The target is a RusA family crossover junction endodeoxyribonuclease from Oxalobacteraceae.

Target sequence: MITLTLPIPPTINHYYGQRPRGGQYIKPAGIAFRVAVAEIVAAAQVEPLLGRVSLFAAIHPADRRRQDIDNRAKSLQDALTAAGVWLDDEQIDELHLVRREVVRRGLVRIVITEMKEAA

Starting minibinder: METAKEKLERYRRAYRETGNYYYTFLAYETYVTELPELLSADEFAALTAYLESTTFDDPDEFFELLIAAA

Structure prediction before any mutation:
């Protein structure tokens, strides 16, 4: 079980761009977020989770503007994958998103648990 | 009025009874919102540093740590 506080993830449209000939690239906001997450995960000395995963994320927006609850979820998952918290986000069986109060500059609070299998 | 310690004990019991990881998240939110009022700034910072550098093999260890601090 891992607990982290991260910068607010960019929305998916600010994380990825599309090439005219197909394929994705990572925009500057996505790169900055990936680097920040990687540094926090490395400092926490997290070993990769190998089993099925439950991810709880409390999104603290930077302002009161209307936002869909899930616009930041894929950016969060991809940055955690890149940081080595798990091998593949396909390992995620439970994703719980909650909106919380506005915090200056925004943040996300996460709890990650490797799920125990009942026999 | 339920204290932070009593709340955390209730969440641990609920986790043990149901296996629902939601109670670990509720415990984490209790730590974030209530323990800063109960601990000195130095004590809370030390707890935060430990939590952010620790992977718990069993969520029950996480509950035990927070209950002891509350």
């Amino acid at each position: 079980m891992i607990t982290l506080t991260l910068p607010i993830p960019p929305t998916i449209n600010h994380y990825y761009g599309q090439r005219p000939r197909g394929g994705q690239y990572i925009k500057p906001a996505g790169i900055a977020f990936r680097v920040a997450v990687a540094e926090i995960v490395a400092a926490a000395q997290v070993e990769p989770l190998l089993g099925r995963v439950s991810l709880f994320a409390a999104i603290h927006p930077a302002d009161r503007r209307r936002q869909d609850i899930d616009n930041r979820a894929k950016s969060l998952q991809d940055a955690l994958t890149a940081a080595g918290v798990w091998l593949d986000d396909e390992q995620i069986d439970e994703l719980h998103l909650v909106r919380r109060e506005v915090v200056r500059r925004g943040l996300v609070r996460i709890v990650i648990t490797e799920m125990k299998e009942a026999a | 009025m339920e204290t932070a310690k009593e709340k955390l004990e209730r969440y641990r019991r609920a986790y043990r009874e149901t296996g629902n990881y939601y109670y670990t998240f509720l415990a984490y939110e209790t730590y974030v919102t209530e323990l800063p009022e109960l601990l000195s700034a130095d004590e809370f910072a030390a707890l935060t540093a430990y939590l952010e550098s620790t992977t718990f093999d069993d969520p029950d260890e996480f509950f035990e740590l927070l209950i002891a601090a509350a």

Every structure and outcome here reflects a computed view of the interface, not a lab measurement.

## Step 1: Thr55→Pro

Binder Thr55, in a loop, rested against target Ile2. With proline there, the target was predicted to be held about equally tightly, so the starting design remained the current lead. Proline only grazed target Met1, Ile2, Ala44 and Gln45, and binder Phe25 lost target Val111. The threonine's packing apparently mattered little.

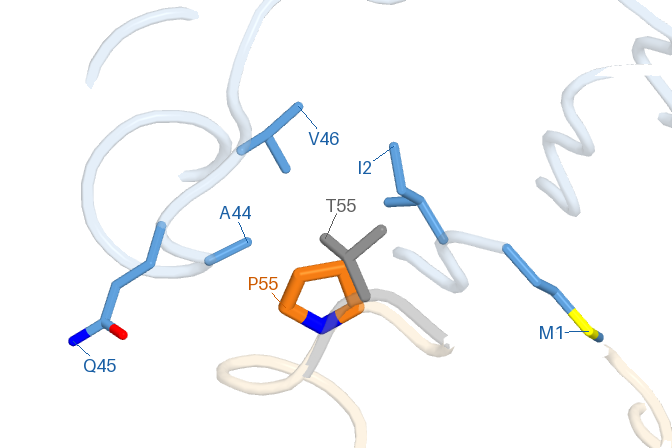
Thr55→Pro, with the old side chain gray, the new one orange, and target Met1, Ile2, Ala44, Gln45 and Val46 blue. Dashes in these pictures mark polar contacts in a single prediction; some don't hold up in repeat predictions, and the text doesn't count them.

## Step 2: Leu35→Met

Leu35, in the binder's second helix, had no stable target contact. Predicted binding was essentially unchanged, and the mutation was dropped. Methionine found no partner either, although binder Leu51 gained a backbone hydrogen bond to target Thr3 and binder Glu52 met target Leu4.

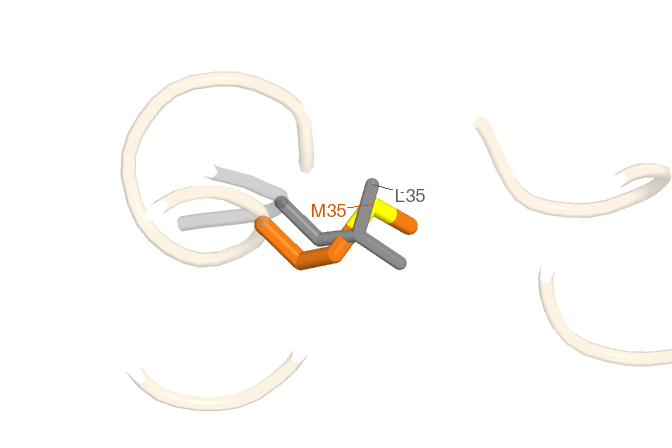
Leu35→Met, with no target residue close enough to draw.

## Step 3: Phe25→Tyr

Binder Phe25, in helix 2, lay across target strand residues Phe56, Ala58, Val98 and Val111. The tyrosine variant was modelled as a looser binder than the current lead. It kept only Phe56 from that patch and hydrogen-bonded to target Arg100, suggesting that accommodating the hydroxyl cost hydrophobic packing.

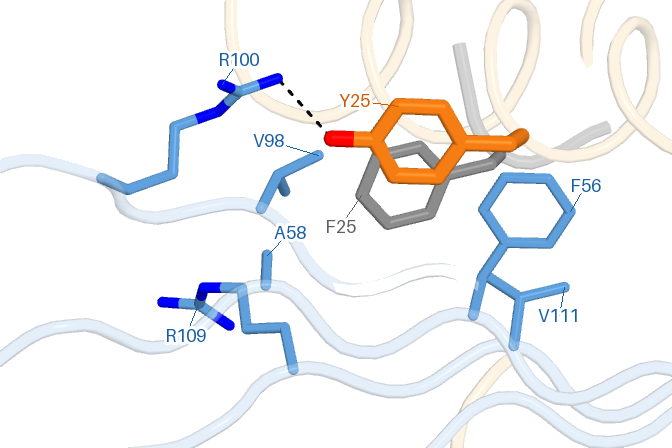
Phe25→Tyr among target Phe56, Ala58, Val98, Arg100 and Val111.

## Step 4: Phe62→His

Binder Phe62, in helix 4, touched target Met1 and Thr3. The computed verdict on histidine was steady binding, and phenylalanine stayed. Histidine retained only Met1, so a smaller, more polar ring seemed sufficient here.

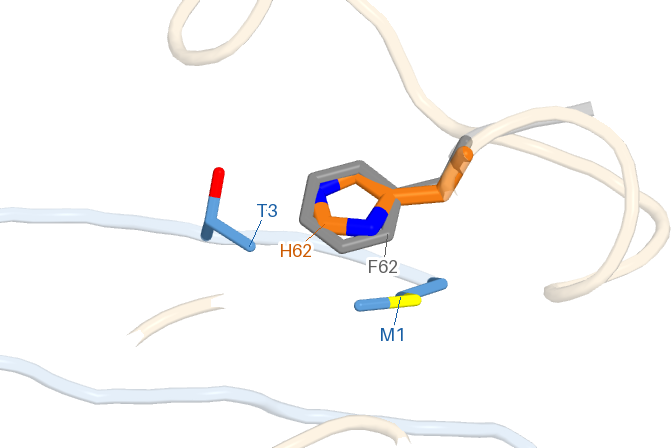
Phe62→His beside target Met1 and Thr3.

## Step 5: Phe25→Gln

Glutamine replaced the binder ring that covered the hydrophobic patch around target Phe56 and Val98. Set against the current lead, this variant had inferior predicted binding. It could not be placed reliably on the target. As with tyrosine, added polarity probably suited the patch poorly.

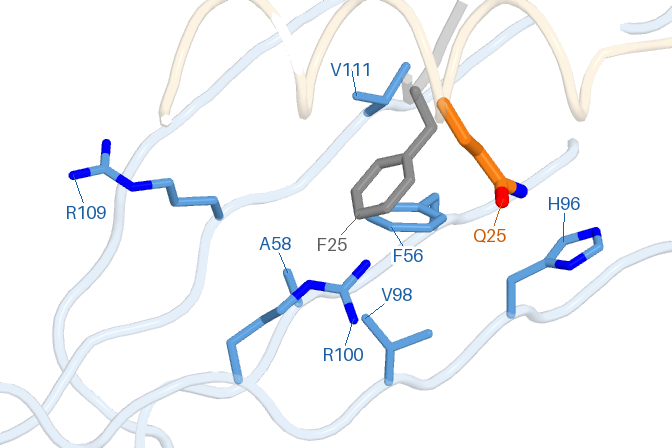
Phe25→Gln with target Phe56, Ala58, His96, Val98 and Val111.

## Step 6: Tyr22→Phe

Binder Tyr22, in helix 2, leaned on target Phe56. Without its hydroxyl, the binder was expected to hold the target about as tightly, and tyrosine was retained. Phenylalanine made the same contact, which suggested that the ring did the work.

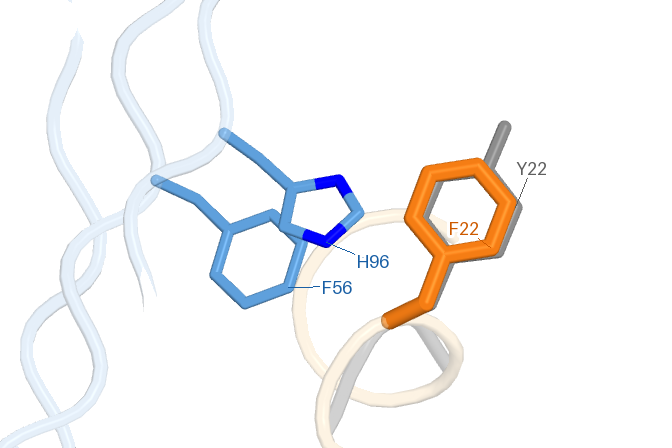
Tyr22→Phe near target Phe56 and His96.

## Step 7: Val32→Glu

Binder Val32, in helix 2, sat against target Arg109. The prediction for glutamate was weakened binding. No dependable bound arrangement emerged, despite the apparent chance of a salt bridge. This position may prefer nonpolar packing along the arginine to pairing with its charge.

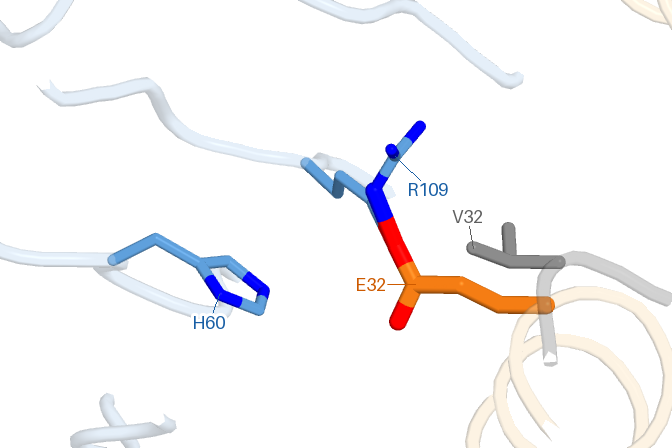
Val32→Glu near target His60 and Arg109.

## Step 8: Pro59→Tyr

Binder Pro59, in helix 4, contacted target Met1. Tyrosine gave a looser predicted binder than the current lead. It kept Met1, reached target Thr113 and hydrogen-bonded to the backbone of target Glu114. However, binder Tyr21 lost target Phe56, and binder Tyr28 lost its hydrogen bond to target Thr5. Replacing the rigid proline may have shifted how the binder sat.

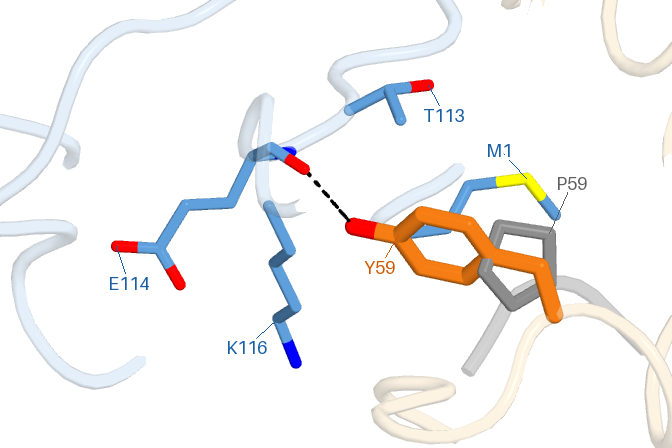
Pro59→Tyr with target Met1, Thr113, Glu114 and Lys116.

## Step 9: Phe56→Arg

The binder's own Phe56, in a loop, formed a backbone-to-backbone hydrogen bond with target Met1. With arginine, the modelled verdict was worse binding. The complex was too uncertain to assign contacts. Although the original bond needed no side chain, the ring may have helped position the loop.

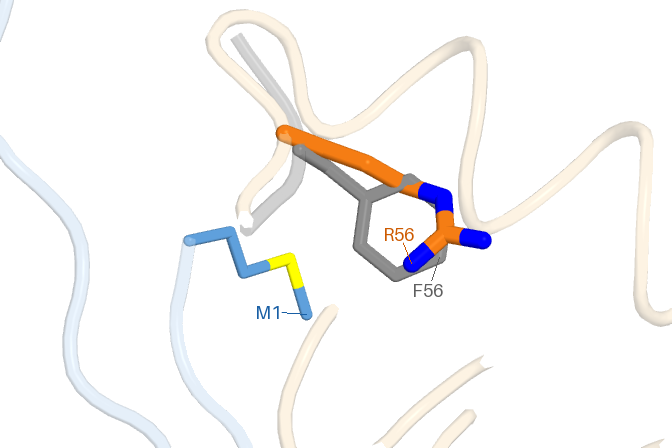
Binder Phe56→Arg beside target Met1.

## Step 10: Phe56→Met

Methionine went into the same binder loop position, whose backbone bonded to target Met1. Compared with the current lead, its computed binding was inferior. Again there was no trustworthy placement, so hydrophobicity alone seemed unable to replace the aromatic shape.

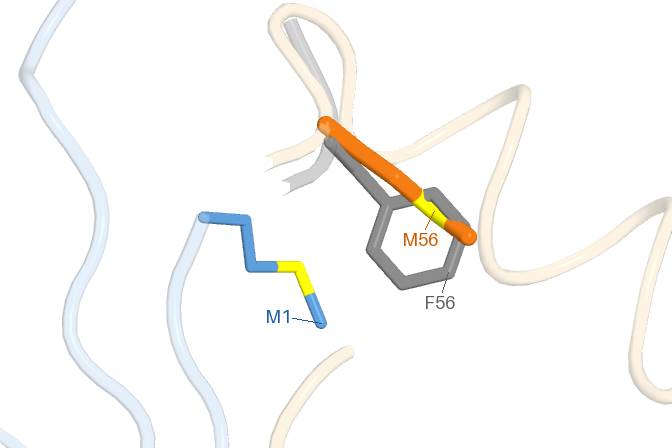
Binder Phe56→Met beside target Met1.

## Step 11: Glu52→Lys

Binder Glu52, in helix 3, only brushed target Thr3 and Ala44. With the charge reversed, the target was predicted to be held more weakly. Lysine kept just the faint Ala44 contact. Electrostatics may have contributed, but such light contacts did not explain the result.

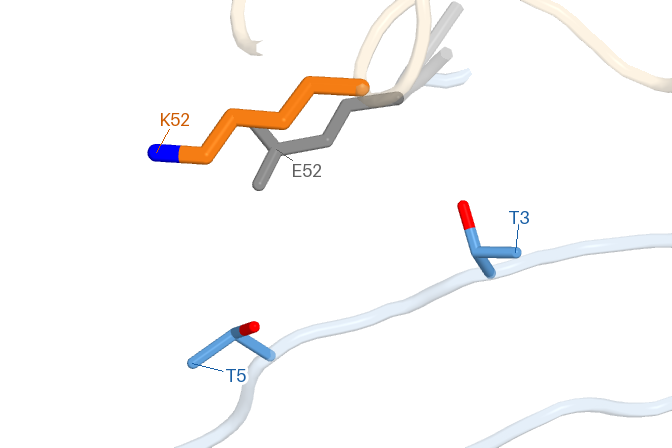
Glu52→Lys near target Thr3 and Thr5.

## Step 12: Tyr21→Gly

Binder Tyr21, in helix 2, touched target Ser54, Phe56, Thr113 and Met115 and hydrogen-bonded to the backbone of target Lys116. Predicted binding improved greatly with glycine, and this variant became the current lead.

Glycine merely skimmed target Phe56 and Thr113. Elsewhere, hydrogen bonds appeared from binder Thr24 to target Thr113 and from the binder's Leu51 backbone to target Thr3, while that from binder Tyr28 to target Thr5 disappeared. For all its contacts, the bulky tyrosine may have kept the rest of the binder from settling against the strands.

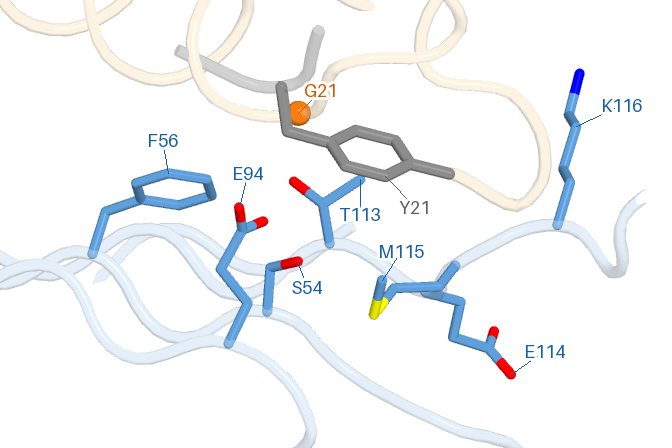
Tyr21→Gly with target Ser54, Phe56, Thr113, Met115 and Lys116.

## Step 13: Glu61→Asp

Binder Glu61, in helix 4, had no lasting target contact. Shortening it produced a tighter predicted binder, and Asp61 was carried forward with Gly21.

Aspartate made no lasting contact either, so the effect was presumably indirect. Binder Phe25 gained target Ala57, and binder Tyr28 regained its hydrogen bond to target Thr5. Binder Thr24 traded its hydrogen bond with target Thr113 for packing, and binder Leu51 lost its bond to target Thr3.

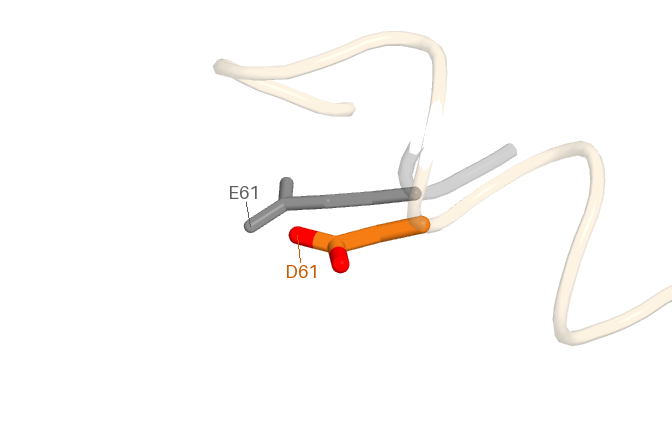
Glu61→Asp, with no target residue within drawing range.

## Step 14: Glu29→Asp

Binder Glu29, in helix 2, formed a salt bridge with target Arg100. The computed verdict on aspartate was far worse binding, and no reliable complex emerged. Since the charge was preserved, the shorter side chain probably lacked the reach to pair well with the arginine.

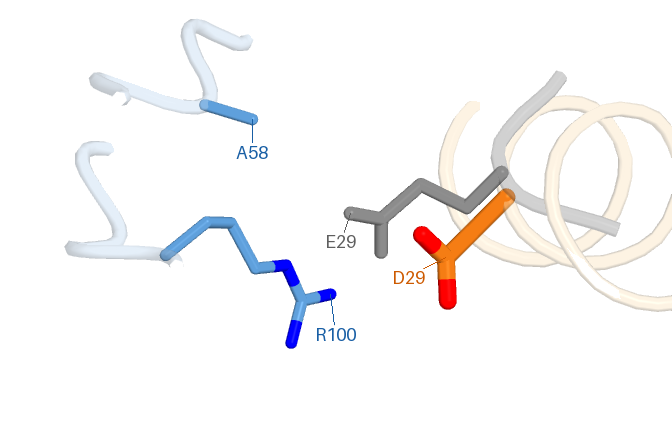
Glu29→Asp near target Ala58 and Arg100.

## Step 15: Pro59→Ala

Alanine replaced the binder proline lying against target Met1. Next to the current lead, the variant's predicted binding was far inferior. Alanine scarcely reached Met1, so both the proline ring's packing and its backbone restraint may have been missed.

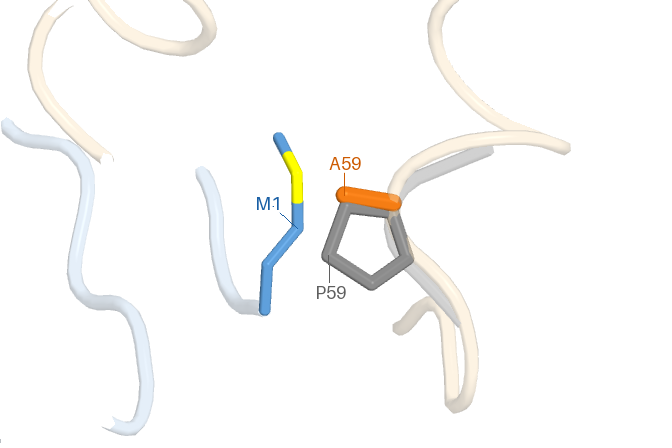
Pro59→Ala beside target Met1.

## Step 16: Val32→Phe

Binder Val32, which rested on target Arg109, became aromatic. The target was expected to be held more tightly, and Phe32 joined the current lead.

The ring still lay on Arg109, plausibly offering a broader surface and a cation–π interaction. Binder Tyr28 gained a hydrogen bond to the backbone of target Leu4, binder Glu52 packed against that leucine, and the binder's Leu51 backbone bonded to target Thr3 again. In exchange, binder Thr24, Ser53 and Thr55 lost contacts with target Thr113, Gln45 and Ile2, respectively.

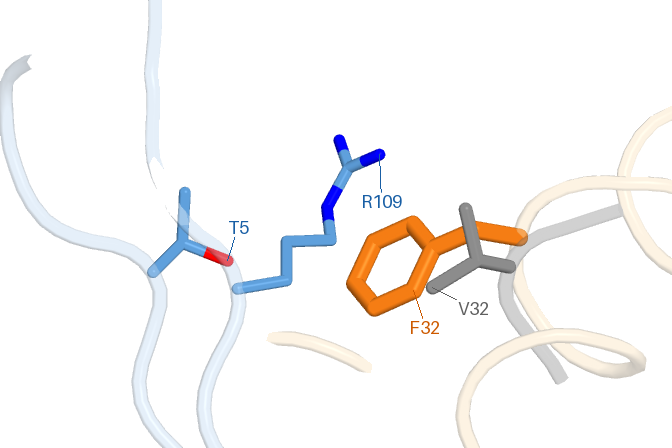
Val32→Phe near target Thr5 and Arg109.

## Step 17: Pro59→Leu

Leucine took the place of binder Pro59 against target Met1. The prediction was much weaker binding, so proline stayed. Leucine still touched Met1, but binder Phe62 lost target Thr3. With small, aliphatic and aromatic replacements all faring worse, proline's constrained geometry seemed the likeliest requirement.

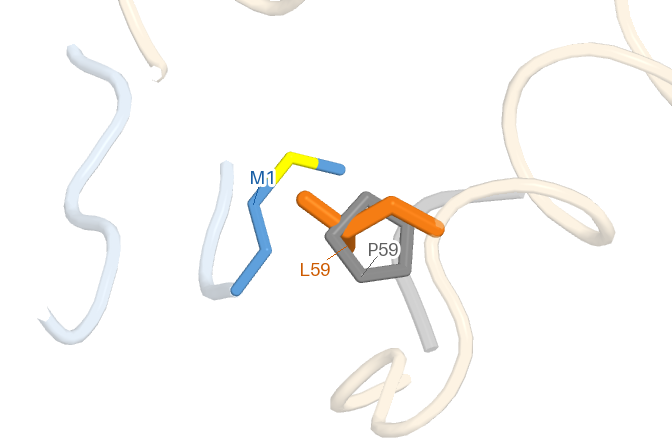
Pro59→Leu beside target Met1.

## The best design and what the predictions favored

The best design combined Tyr21→Gly, Val32→Phe and Glu61→Asp. It was predicted to bind far better than the start, with a confidently modelled interface.

Final sequence: METAKEKLERYRRAYRETGNGYYTFLAYETYFTELPELLSADEFAALTAYLESTTFDDPDDFFELLIAAA

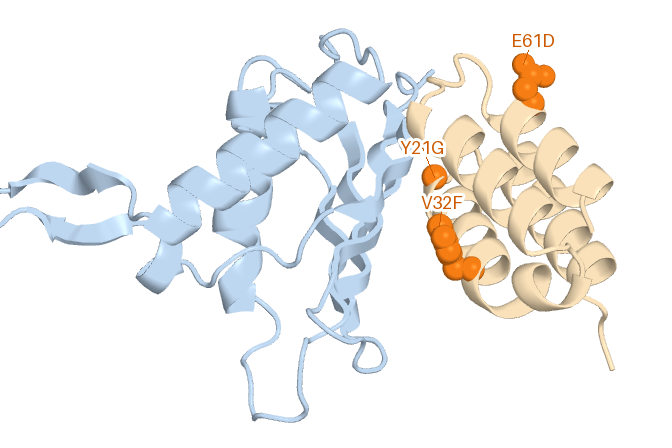
The final complex, with the target pale blue, the binder pale orange and the side chains that differ from the start as orange spheres.

The predictions favored a binder with helix 2 laid across the target's strands. There, binder Phe25 covered the hydrophobic patch around target Phe56, Ala58, Val98 and Val111, flanked by an aromatic ring at binder position 22. Target Arg100 called for the full length of glutamate at binder position 29, while target Arg109 was best served by phenylalanine at 32. Glycine was much preferred to tyrosine at 21. Binder Tyr28 packed broadly and hydrogen-bonded to target Leu4 and Thr5, though it was never varied.

Along the target's N-terminal stretch, the predictions favored keeping binder Glu52, Phe56 and Pro59, accepted phenylalanine or histidine at 62, and preferred aspartate at the noncontacting position 61. The binder changes to avoid were added polarity at 25, a shorter acid at 29, glutamate at 32, lysine at 52, flexible nonaromatic side chains at 56 and loss of the proline at 59.